# A helical minibinder at the surface of an Effusibacillus UPF0178 protein

The target, UPF0178 protein skT53_11550 from Effusibacillus: MYIITIWVDADGCPRRVVETAKRLAAENQVRCWTVSNFHHQIEGEFHITVDDTSQSADLYILNRCQLGDLVITQDIGLAALVLGKKCRALGIYGQEYREDTIDLILEMREGAAKHRRAGGRTKGPKRRTEADDAAFETALDHILKNG

The starting 71-residue minibinder: SEEALGRLDKREFLRELREAADALLKKFEAGSLSEKEQLKAYREAKEYIRELIRKYLRSRREAEEEEEENQ

Predicted structure:
């Protein structure tokens, strides 16, 4: 089944991810909504800014997404919930959240935590690379073409 | 004793995850929650999901350690 709408949890997405999602959506004639809690300088007819005193961007997405939609987010809690609505969820490194990929996704997160406990220098998310942007683009392109 | 012993295998983890999502979505479908109440319920569901993940990761590590000790 082809993707009907892409929802971008923009507060948690790098600018390149947002730009790539918009471009690929347009190329594939798919609607792409970006949603944020903050008054970002994100321009476009298809952006939603929620009032940060009464709502959250991710709750807005959860309430609006439906079967056939794809949600782009780094929040595993939101990902789990939109999967409950039969939506698909894609992370900013090109990892699609599925029951068969969840162990791999969690291993990536645990690997970083284990490194810190061993005295490593990981302080928060590692710096995003061009390879990360390419992996995201490849994964999203594949989802949009193959459904 | 899924909660008492802290053990959570993958099948049970996935079941609990689906149940948590279903429970929240049913509250939303009932239509009785204000926006503020929905936000609170949403945040609580996400925190519960994070706890499920922590419990699952702990259980997986313990199972791996037991296998290594038995070899």
């Amino acid at each position: 089944m082809y993707i009907i709408t892409i929802w971008v949890d923009a507060d948690g997405c790098p600018r390149r991810v947002v730009e790539t999602a918009k471009r690929l959506a347009a190329e594939n004639q798919v609607r792409c909504w970006t949603v944020s809690n903050f008054h970002h300088q994100i321009e476009g007819e298809f952006h939603i800014t929620v009032d940060d005193t009464s709502q959250s961007a991710d709750l807005y997405i959860l309430n609006r997404c439906q079967l056939g939609d794809l949600v782009i987010t780094q929040d595993i809690g939101l990902a789990a919930l939109v999967l409950g609505k039969k939506c698909r969820a894609l992370g900013i490194y090109g990892q699609e959240y599925r029951e068969d990929t969840i162990d791999l996704i969690l291993e990536m997160r645990e690997g970083a935590a284990k490194h810190r406990r061993a005295g490593g220098r990981t302080k928060g998310p590692k710096r995003r690379t061009e390879a990360d942007d390419a992996a995201f683009e490849t994964a999203l392109d594949h989802i949009l073409k193959n459904g | 004793s899924e909660e008492a012993l802290g053990r959570l295998d993958k099948r049970e983890f996935l079941r609990e995850l689906r149940e948590a999502a279903d429970a929240l979505l049913k509250k939303f479908e009932a239509g009785s929650l204000s926006e503020k109440e929905q936000l609170k319920a949403y945040r609580e569901a996400k925190e519960y999901i994070r706890e499920l993940i922590r419990k699952y990761l702990r259980s997986r590590r313990e199972a791996e350690e037991e296998e290594e000790e038995n070899q």

The site on the target was mostly helical. Its nonpolar residues included L59, L62, I76, L81 and L106, and its acidic ones included D58, D75, E99, D103 and E110. The binder met this surface with two helices. All structures and effects on binding described here came from computation, not from experiment.

Each trial made two swaps in the working design, the best binder found up to that point, and was judged against it. Swaps always refer to binder residues.

## The loop edge and the target's helical face

Trial 1 combined E35A and L39V in the binder's second helix. E35 had only grazed target S54, while L39 rested against target L59. Predicted binding was essentially unchanged, and the swaps were not kept. A35 still grazed S54 and V39 still met L59, suggesting that smaller side chains could serve here.

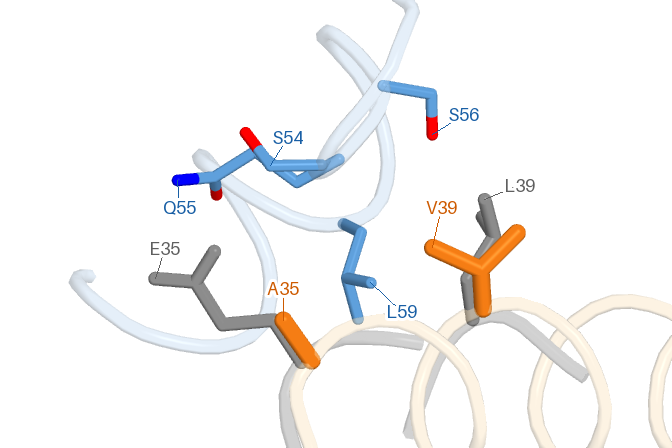
L39V and E35A beside target S54, Q55, S56 and L59, with old side chains in gray, new ones in orange and target residues in blue. The close-ups each come from a single predicted structure, whose polar contacts are dashed; only those that persist from model to model count as bonds in the text.

Trial 2 paired E35R, at the same lightly engaged position, with I53H, which replaced an isoleucine lying against target I76 and L106. The variant was predicted to bind far worse and was dropped. R35 gained a salt bridge to target D51 and a hydrogen bond to target S56, but H53 kept only L106, and binder R60 lost its salt bridge to target D103. The polar histidine was probably a poor fit between two nonpolar side chains.

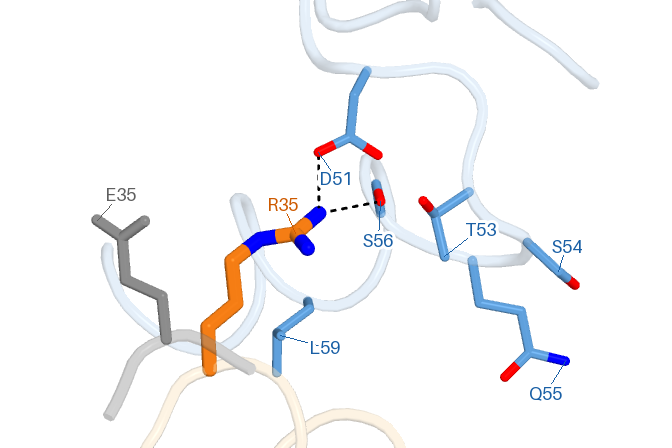
E35R with target D51, S54 and S56.

Trial 3 made R18E and L25V in the first helix. R18 had formed a salt bridge with target E99, and L25 had covered target G84 and K85. Predicted binding was reduced, so neither swap stayed. E18 found another partner in target K86, while the shorter V25 reached K85 but not G84. Either lost contact could have mattered.

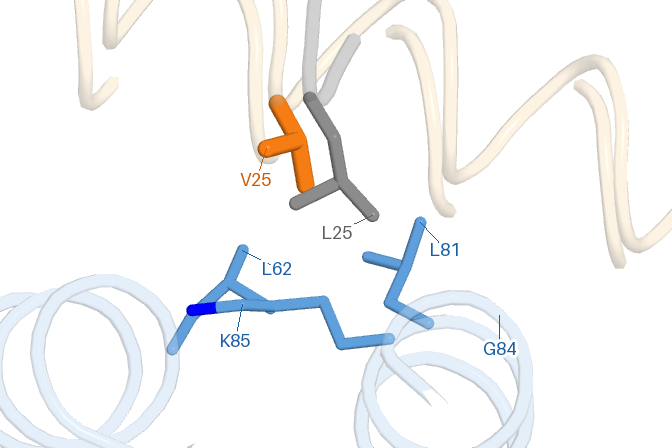
L25V among target L62, L81, G84 and K85.

## Around target D58, D75 and L81

Trial 4 introduced Y42K and K46L in the second helix. Y42 had hydrogen-bonded to target D58 and pressed against target L59, L62 and L81; K46 had formed salt bridges with target D58 and D75. The pair was predicted to be very harmful and was discarded. The binder shifted, with K42 meeting target L62 and N63 and L46 settling against target D58, L59, L78 and L81. These contacts apparently could not replace the aromatic ring and the bonds to both aspartates.

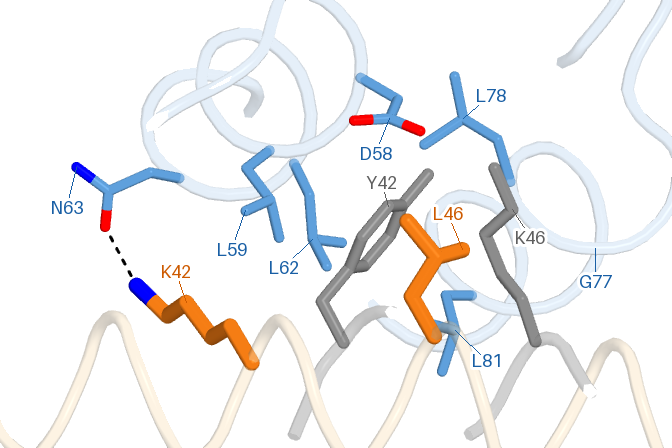
K46L and Y42K with target D58, L59, L62, N63, L78 and L81.

In trial 5, L14K replaced a first-helix leucine that leaned on target E99, and Y42N replaced the tyrosine among the target's leucines. Predicted binding fell sharply, and the working design stood. K14 stayed against E99 and added a hydrogen bond to its backbone, whereas N42 retained only target L59. The likelier cause was asparagine's inability to cover the surface beneath the ring.

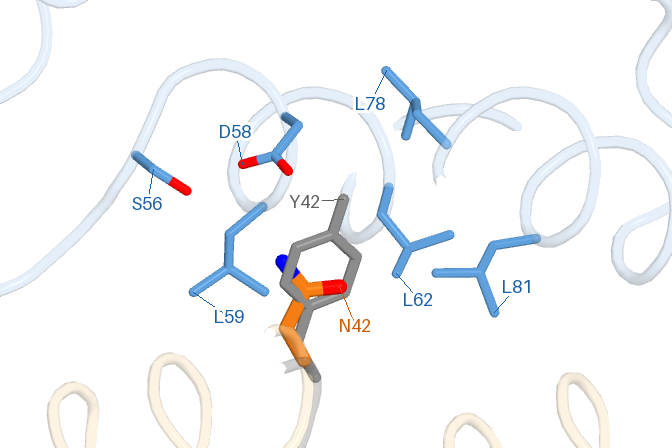
Y42N with target D58, L59, L62 and L81.

Trial 6 tried L24F and K46Y. L24, in the first helix, had touched target L81, and K46 had lain over target G77 while pairing with D58 and D75. This design was predicted to bind worse and was set aside. F24 added target L62, and Y46 kept G77 and hydrogen-bonded to D75, without the salt bridges. Crowding by the new rings or an uncompensated loss of charge may have outweighed the extra contact.

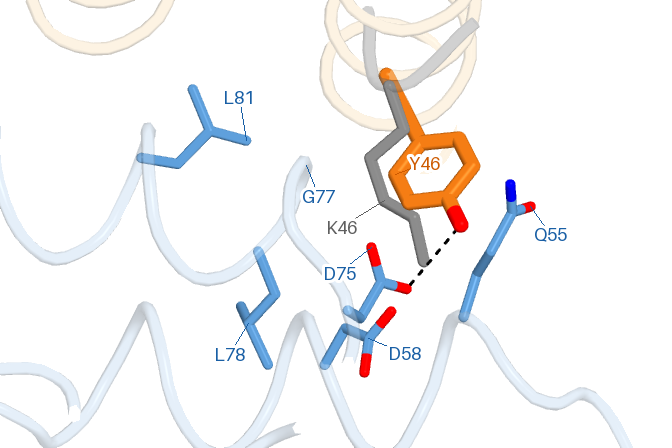
K46Y near target D58, D75 and G77.

Trial 7 brought together L25T, at the contact with target G84 and K85, and Q38P, at a second-helix glutamine that hydrogen-bonded to target N63. Predicted binding was greatly reduced, and both were rejected. T25 merely brushed K85, and P38 lost the hydrogen bond, scarcely reaching target L59. Proline also lacks the backbone NH that a helix uses, so it may have strained the binder itself.

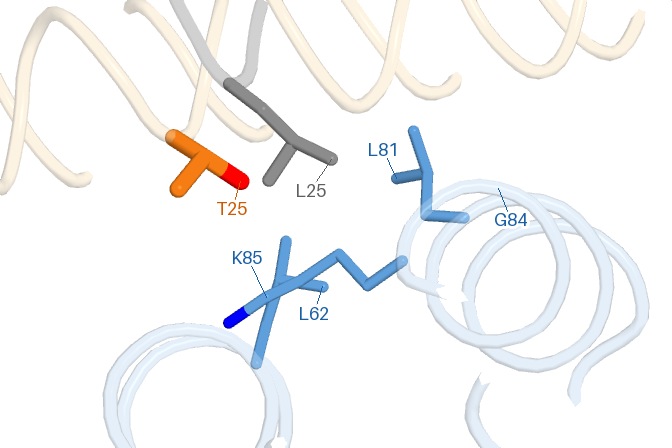
L25T beside target L81, G84 and K85.

Trial 8 returned to Y42N, at the tyrosine on target D58 and the leucines, and added R61G, farther along the second helix, where arginine paired with target E110. The result was predicted to bind far worse and was not kept. G61 made no lasting contact. N42 hydrogen-bonded to D58 this time but again missed target L62 and L81. Read alongside trial 5, this suggested that the hydrogen bond could not stand in for the ring, though neither trial isolated the swap.

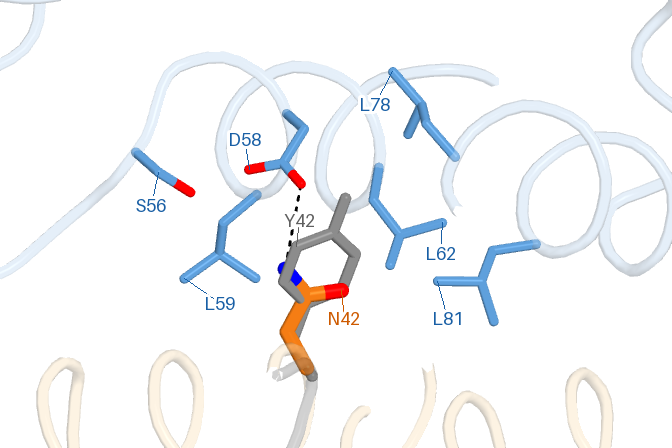
Y42N among target D58, L59, L62, L78 and L81.

## Where the first helix meets the target

Trial 9 made F13A and L25I. F13 had rested on target L106, and L25 on target G84 and K85. The swaps were predicted to be harmful and were left behind. A13 had no stable contact, I25 kept only K85, and binder Q38 lost its hydrogen bond to target N63. Reduced coverage at two separate places on the helix plausibly accounted for the decline.

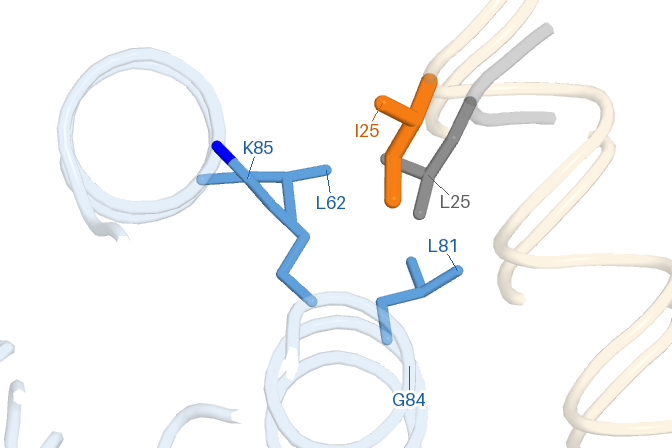
L25I with target L62, L81, G84 and K85.

Trial 10 combined L17M and F28L. L17 had sat against target A80, and F28 against target L59 and N63. Predicted binding improved, and both swaps entered the working design. M17 only skimmed A80, while L28 touched target L59 and L62. Exchanging a polar neighbor for a leucine may have given position 28 a better nonpolar fit, but the two contributions could not be separated.

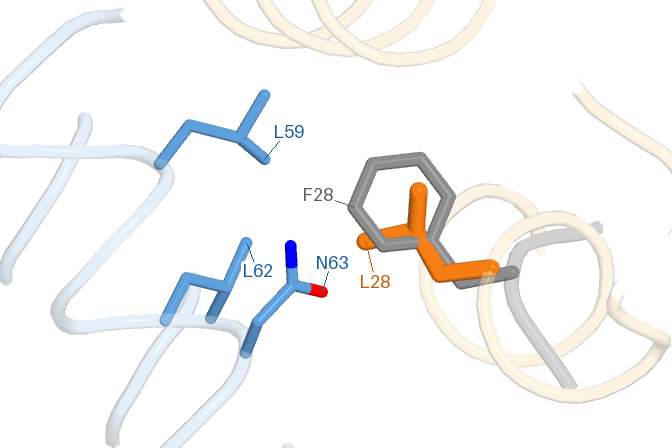
F28L beside target L59, L62 and N63.

## The nonpolar patches at target L59 and L106

Trial 11 tested E35M and L57K at opposite ends of the second helix's contact surface. E35 had brushed target S54 and Q55, and L57 had lain on target L106. The pair was predicted to be harmless but brought no gain and was not adopted. M35 grazed target L59, and K57 still met L106, probably through the hydrocarbon part of its side chain.

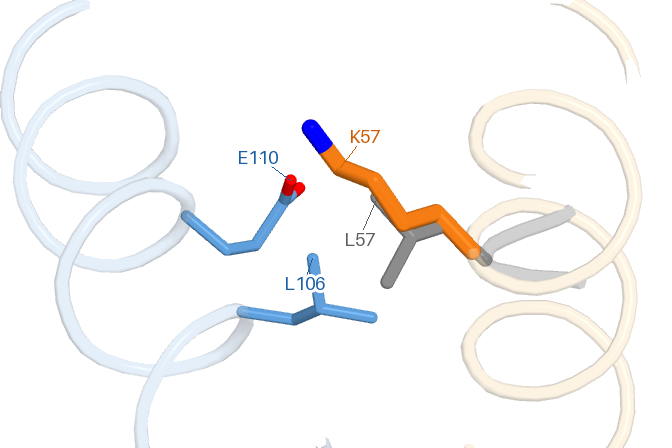
L57K with target L106 and E110.

Trial 12 made E35Q, beside target S54 and Q55, and Y42R, at the ring that contacted target D58, L59, L62 and L81. The variant was predicted to bind far worse and was discarded. Its placement on the target was too uncertain for new contacts to be described. Because position 35 had accepted alanine and methionine, losing the tyrosine was the more plausible cause.

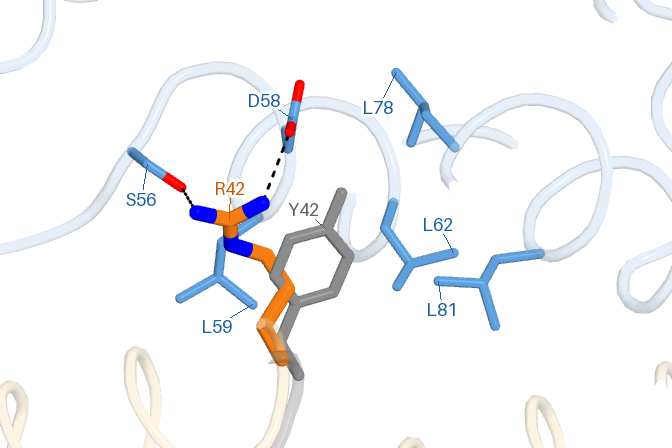
Y42R with target D58, L59, L62 and L81.

In trial 13, L28K replaced the leucine on target L59 and L62, and R61G removed an arginine that by then only just reached target E110. A large reduction in predicted binding left the working design as it was. K28 touched target N63 in place of the leucines, G61 had no stable partner, and binder L25 lost target G84. A charge probably suited the leucine patch poorly, though glycine could also have loosened the helix.

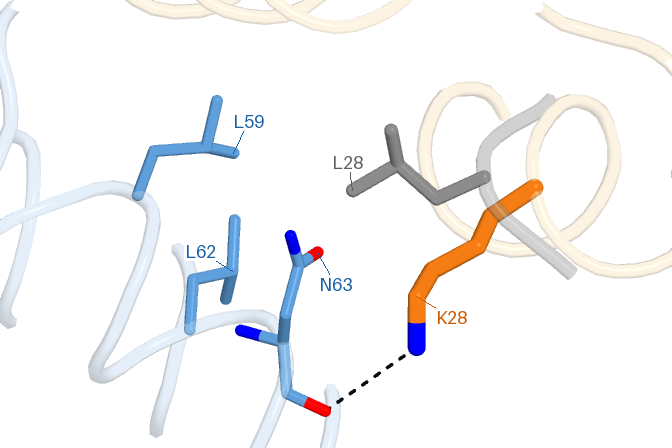
L28K near target L59, L62 and N63.

Trial 14 paired L39A with I53R. L39 had contacted target L59, and I53 had spanned target I76 and L106. Together they were predicted to be very harmful, and neither was retained. A39 hardly reached L59, while R53 stayed on L106 and hydrogen-bonded to its backbone but lost I76. The same loss with histidine in trial 2 pointed to a nonpolar preference at position 53.

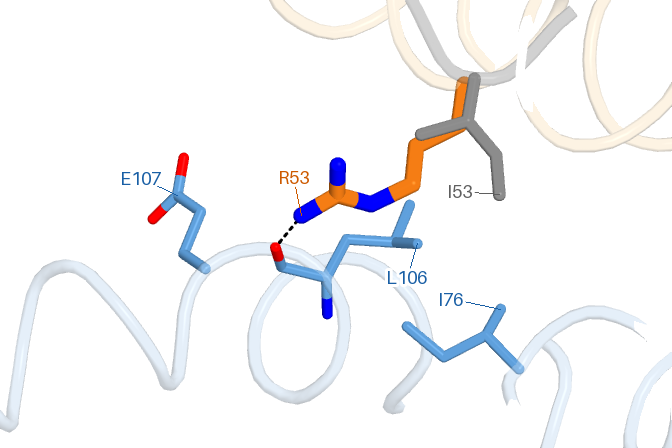
I53R beside target I76, L106 and E107.

## The acidic residues and target I76

Trial 15 exchanged two lysines for arginines, K10R and K46R. K10, in the first helix, had paired with target D103, and K46 with target D58 and D75. Predicted binding stayed about the same, so the lysines remained. The arginines preserved these salt bridges, R10 added a hydrogen bond to the backbone of target E99, and binder R50 paired with D75. The added polar contacts may have gained little because water competes for such groups.

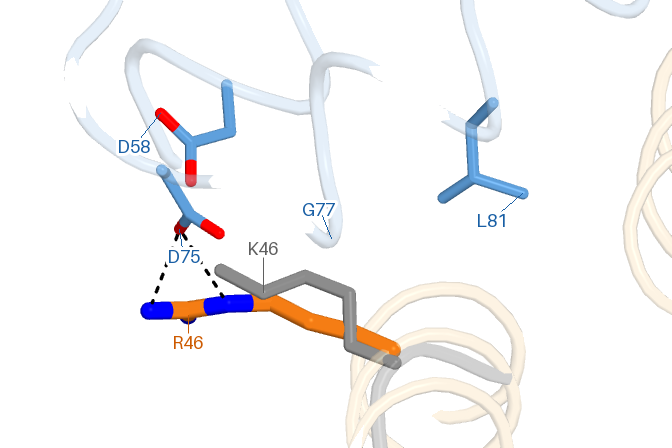
K46R with target D58, D75, G77 and L81.

Trial 16 made K46H and R50M, one helical turn apart. K46 had bridged target D58 and D75, while R50 had made only glancing contact with D75. This design was predicted to bind better and became the working design. H46 lay against target G77 and D75, hydrogen-bonding to the latter, and M50 settled on target I76. Binder Q38, L39 and Y42 gained contacts with target L59, T53 and Q55, respectively, although Y42 left L59. The salt bridges were thus dispensable in this combination, perhaps because a compact polar ring came with new nonpolar packing.

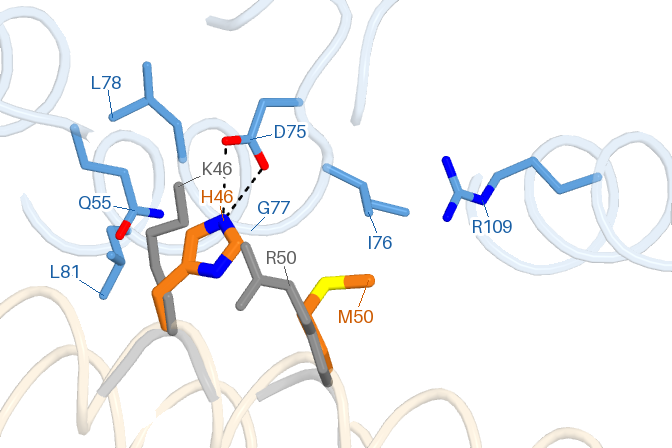
K46H and R50M among target Q55, D75, I76 and G77.

## The borders of the site

Trial 17 introduced L24M and R43K. L24 had touched target L81, and R43, in the second helix, had rested on target S54 and hydrogen-bonded to its backbone. With predicted binding about unchanged, the swaps were not carried forward. M24 and K43 kept the same neighbors, but the hydrogen bond disappeared, as did the contact between binder L28 and target L59. Neither seemed essential here.

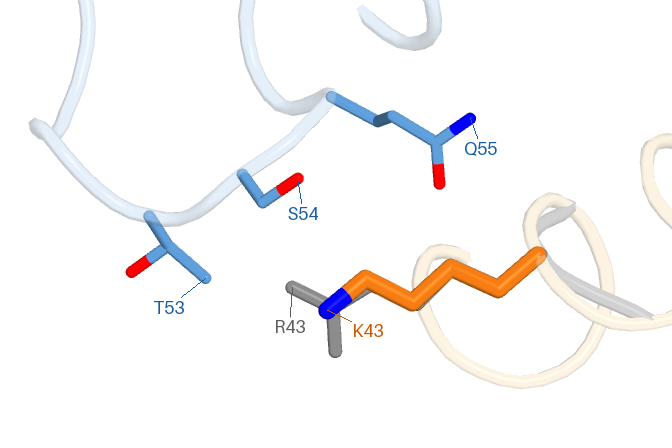
R43K beside target T53, S54 and Q55.

Trial 18 combined L25I and L57W. L25 by then touched target L62, G84 and K85, and L57 lay on target L106. The swaps were predicted to be neutral and were not kept. I25 lost L62 but, unlike in trial 9, held G84. W57 spread across target L106, E107 and E110, while binder F13 moved from L106 to target I102. Gains and losses may have cancelled, or each may have been small.

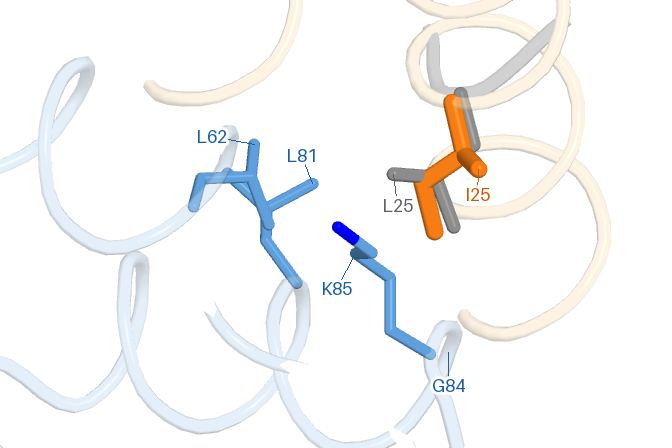
L25I near target L62, L81, G84 and K85.

Trial 19 tried L39Q and Y56R in the second helix. L39 had contacted target T53, Q55 and L59, while Y56 had hydrogen-bonded to target D103 and leaned on target L106. Predicted binding showed no clear change, and the working design stood. Q39 kept L59 and hydrogen-bonded to target S56. R56 lay against D103, which binder K10 no longer engaged. The new bonds at one border possibly offset losses at the other.

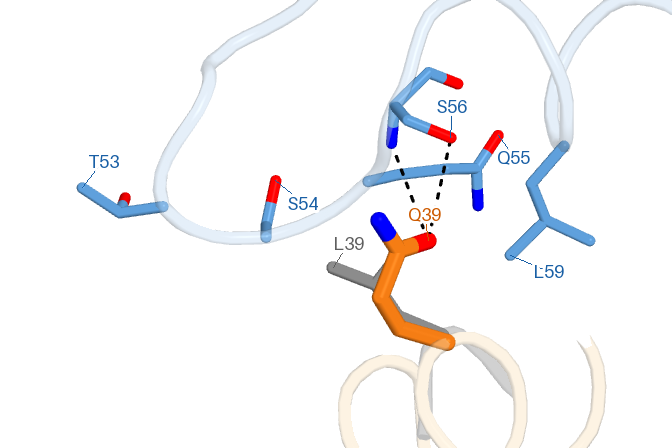
L39Q with target T53, Q55, S56 and L59.

## The whole interface

The best design came from trial 16 and carried L17M, F28L, K46H and R50M. It was predicted to bind far better than the starting binder, with a confidently modelled interface.

Its sequence: SEEALGRLDKREFLREMREAADALLKKLEAGSLSEKEQLKAYREAHEYIMELIRKYLRSRREAEEEEEENQ

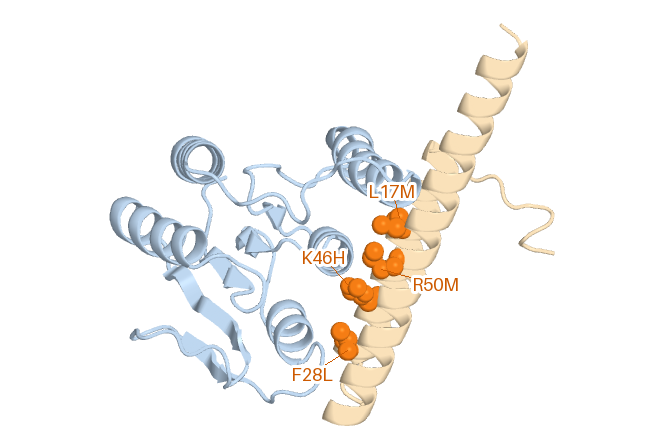
The whole final complex, with the target in pale blue, the binder in pale orange and the side chains changed from the start as orange spheres.

The predictions favored a binder that covered the target's nonpolar patches while offering polar partners to the acids beside them. The strongest case was for binder Y42, whose ring met target L62, L78 and L81 while it hydrogen-bonded to target D58. Nonpolar side chains were also favored at binder position 53, against target I76 and L106; at 28, against target L59 and L62; and at 25, where reaching target G84 appeared useful. Near target D75, position 46 accepted lysine or arginine, but did best as histidine accompanied by methionine at 50.

The borders were more permissive. Binder positions 35, 39 and 57 each accepted varied side chains, and extra contacts there brought no clear predicted gain. The predictions disfavored designs that replaced Y42 with asparagine, lysine or arginine, put polar or charged residues at 28 or 53, shortened F13 or L25, or placed proline or glycine in the second helix. Because all swaps came in pairs, these preferences remained inferences, firmest where the same pattern recurred with different partners.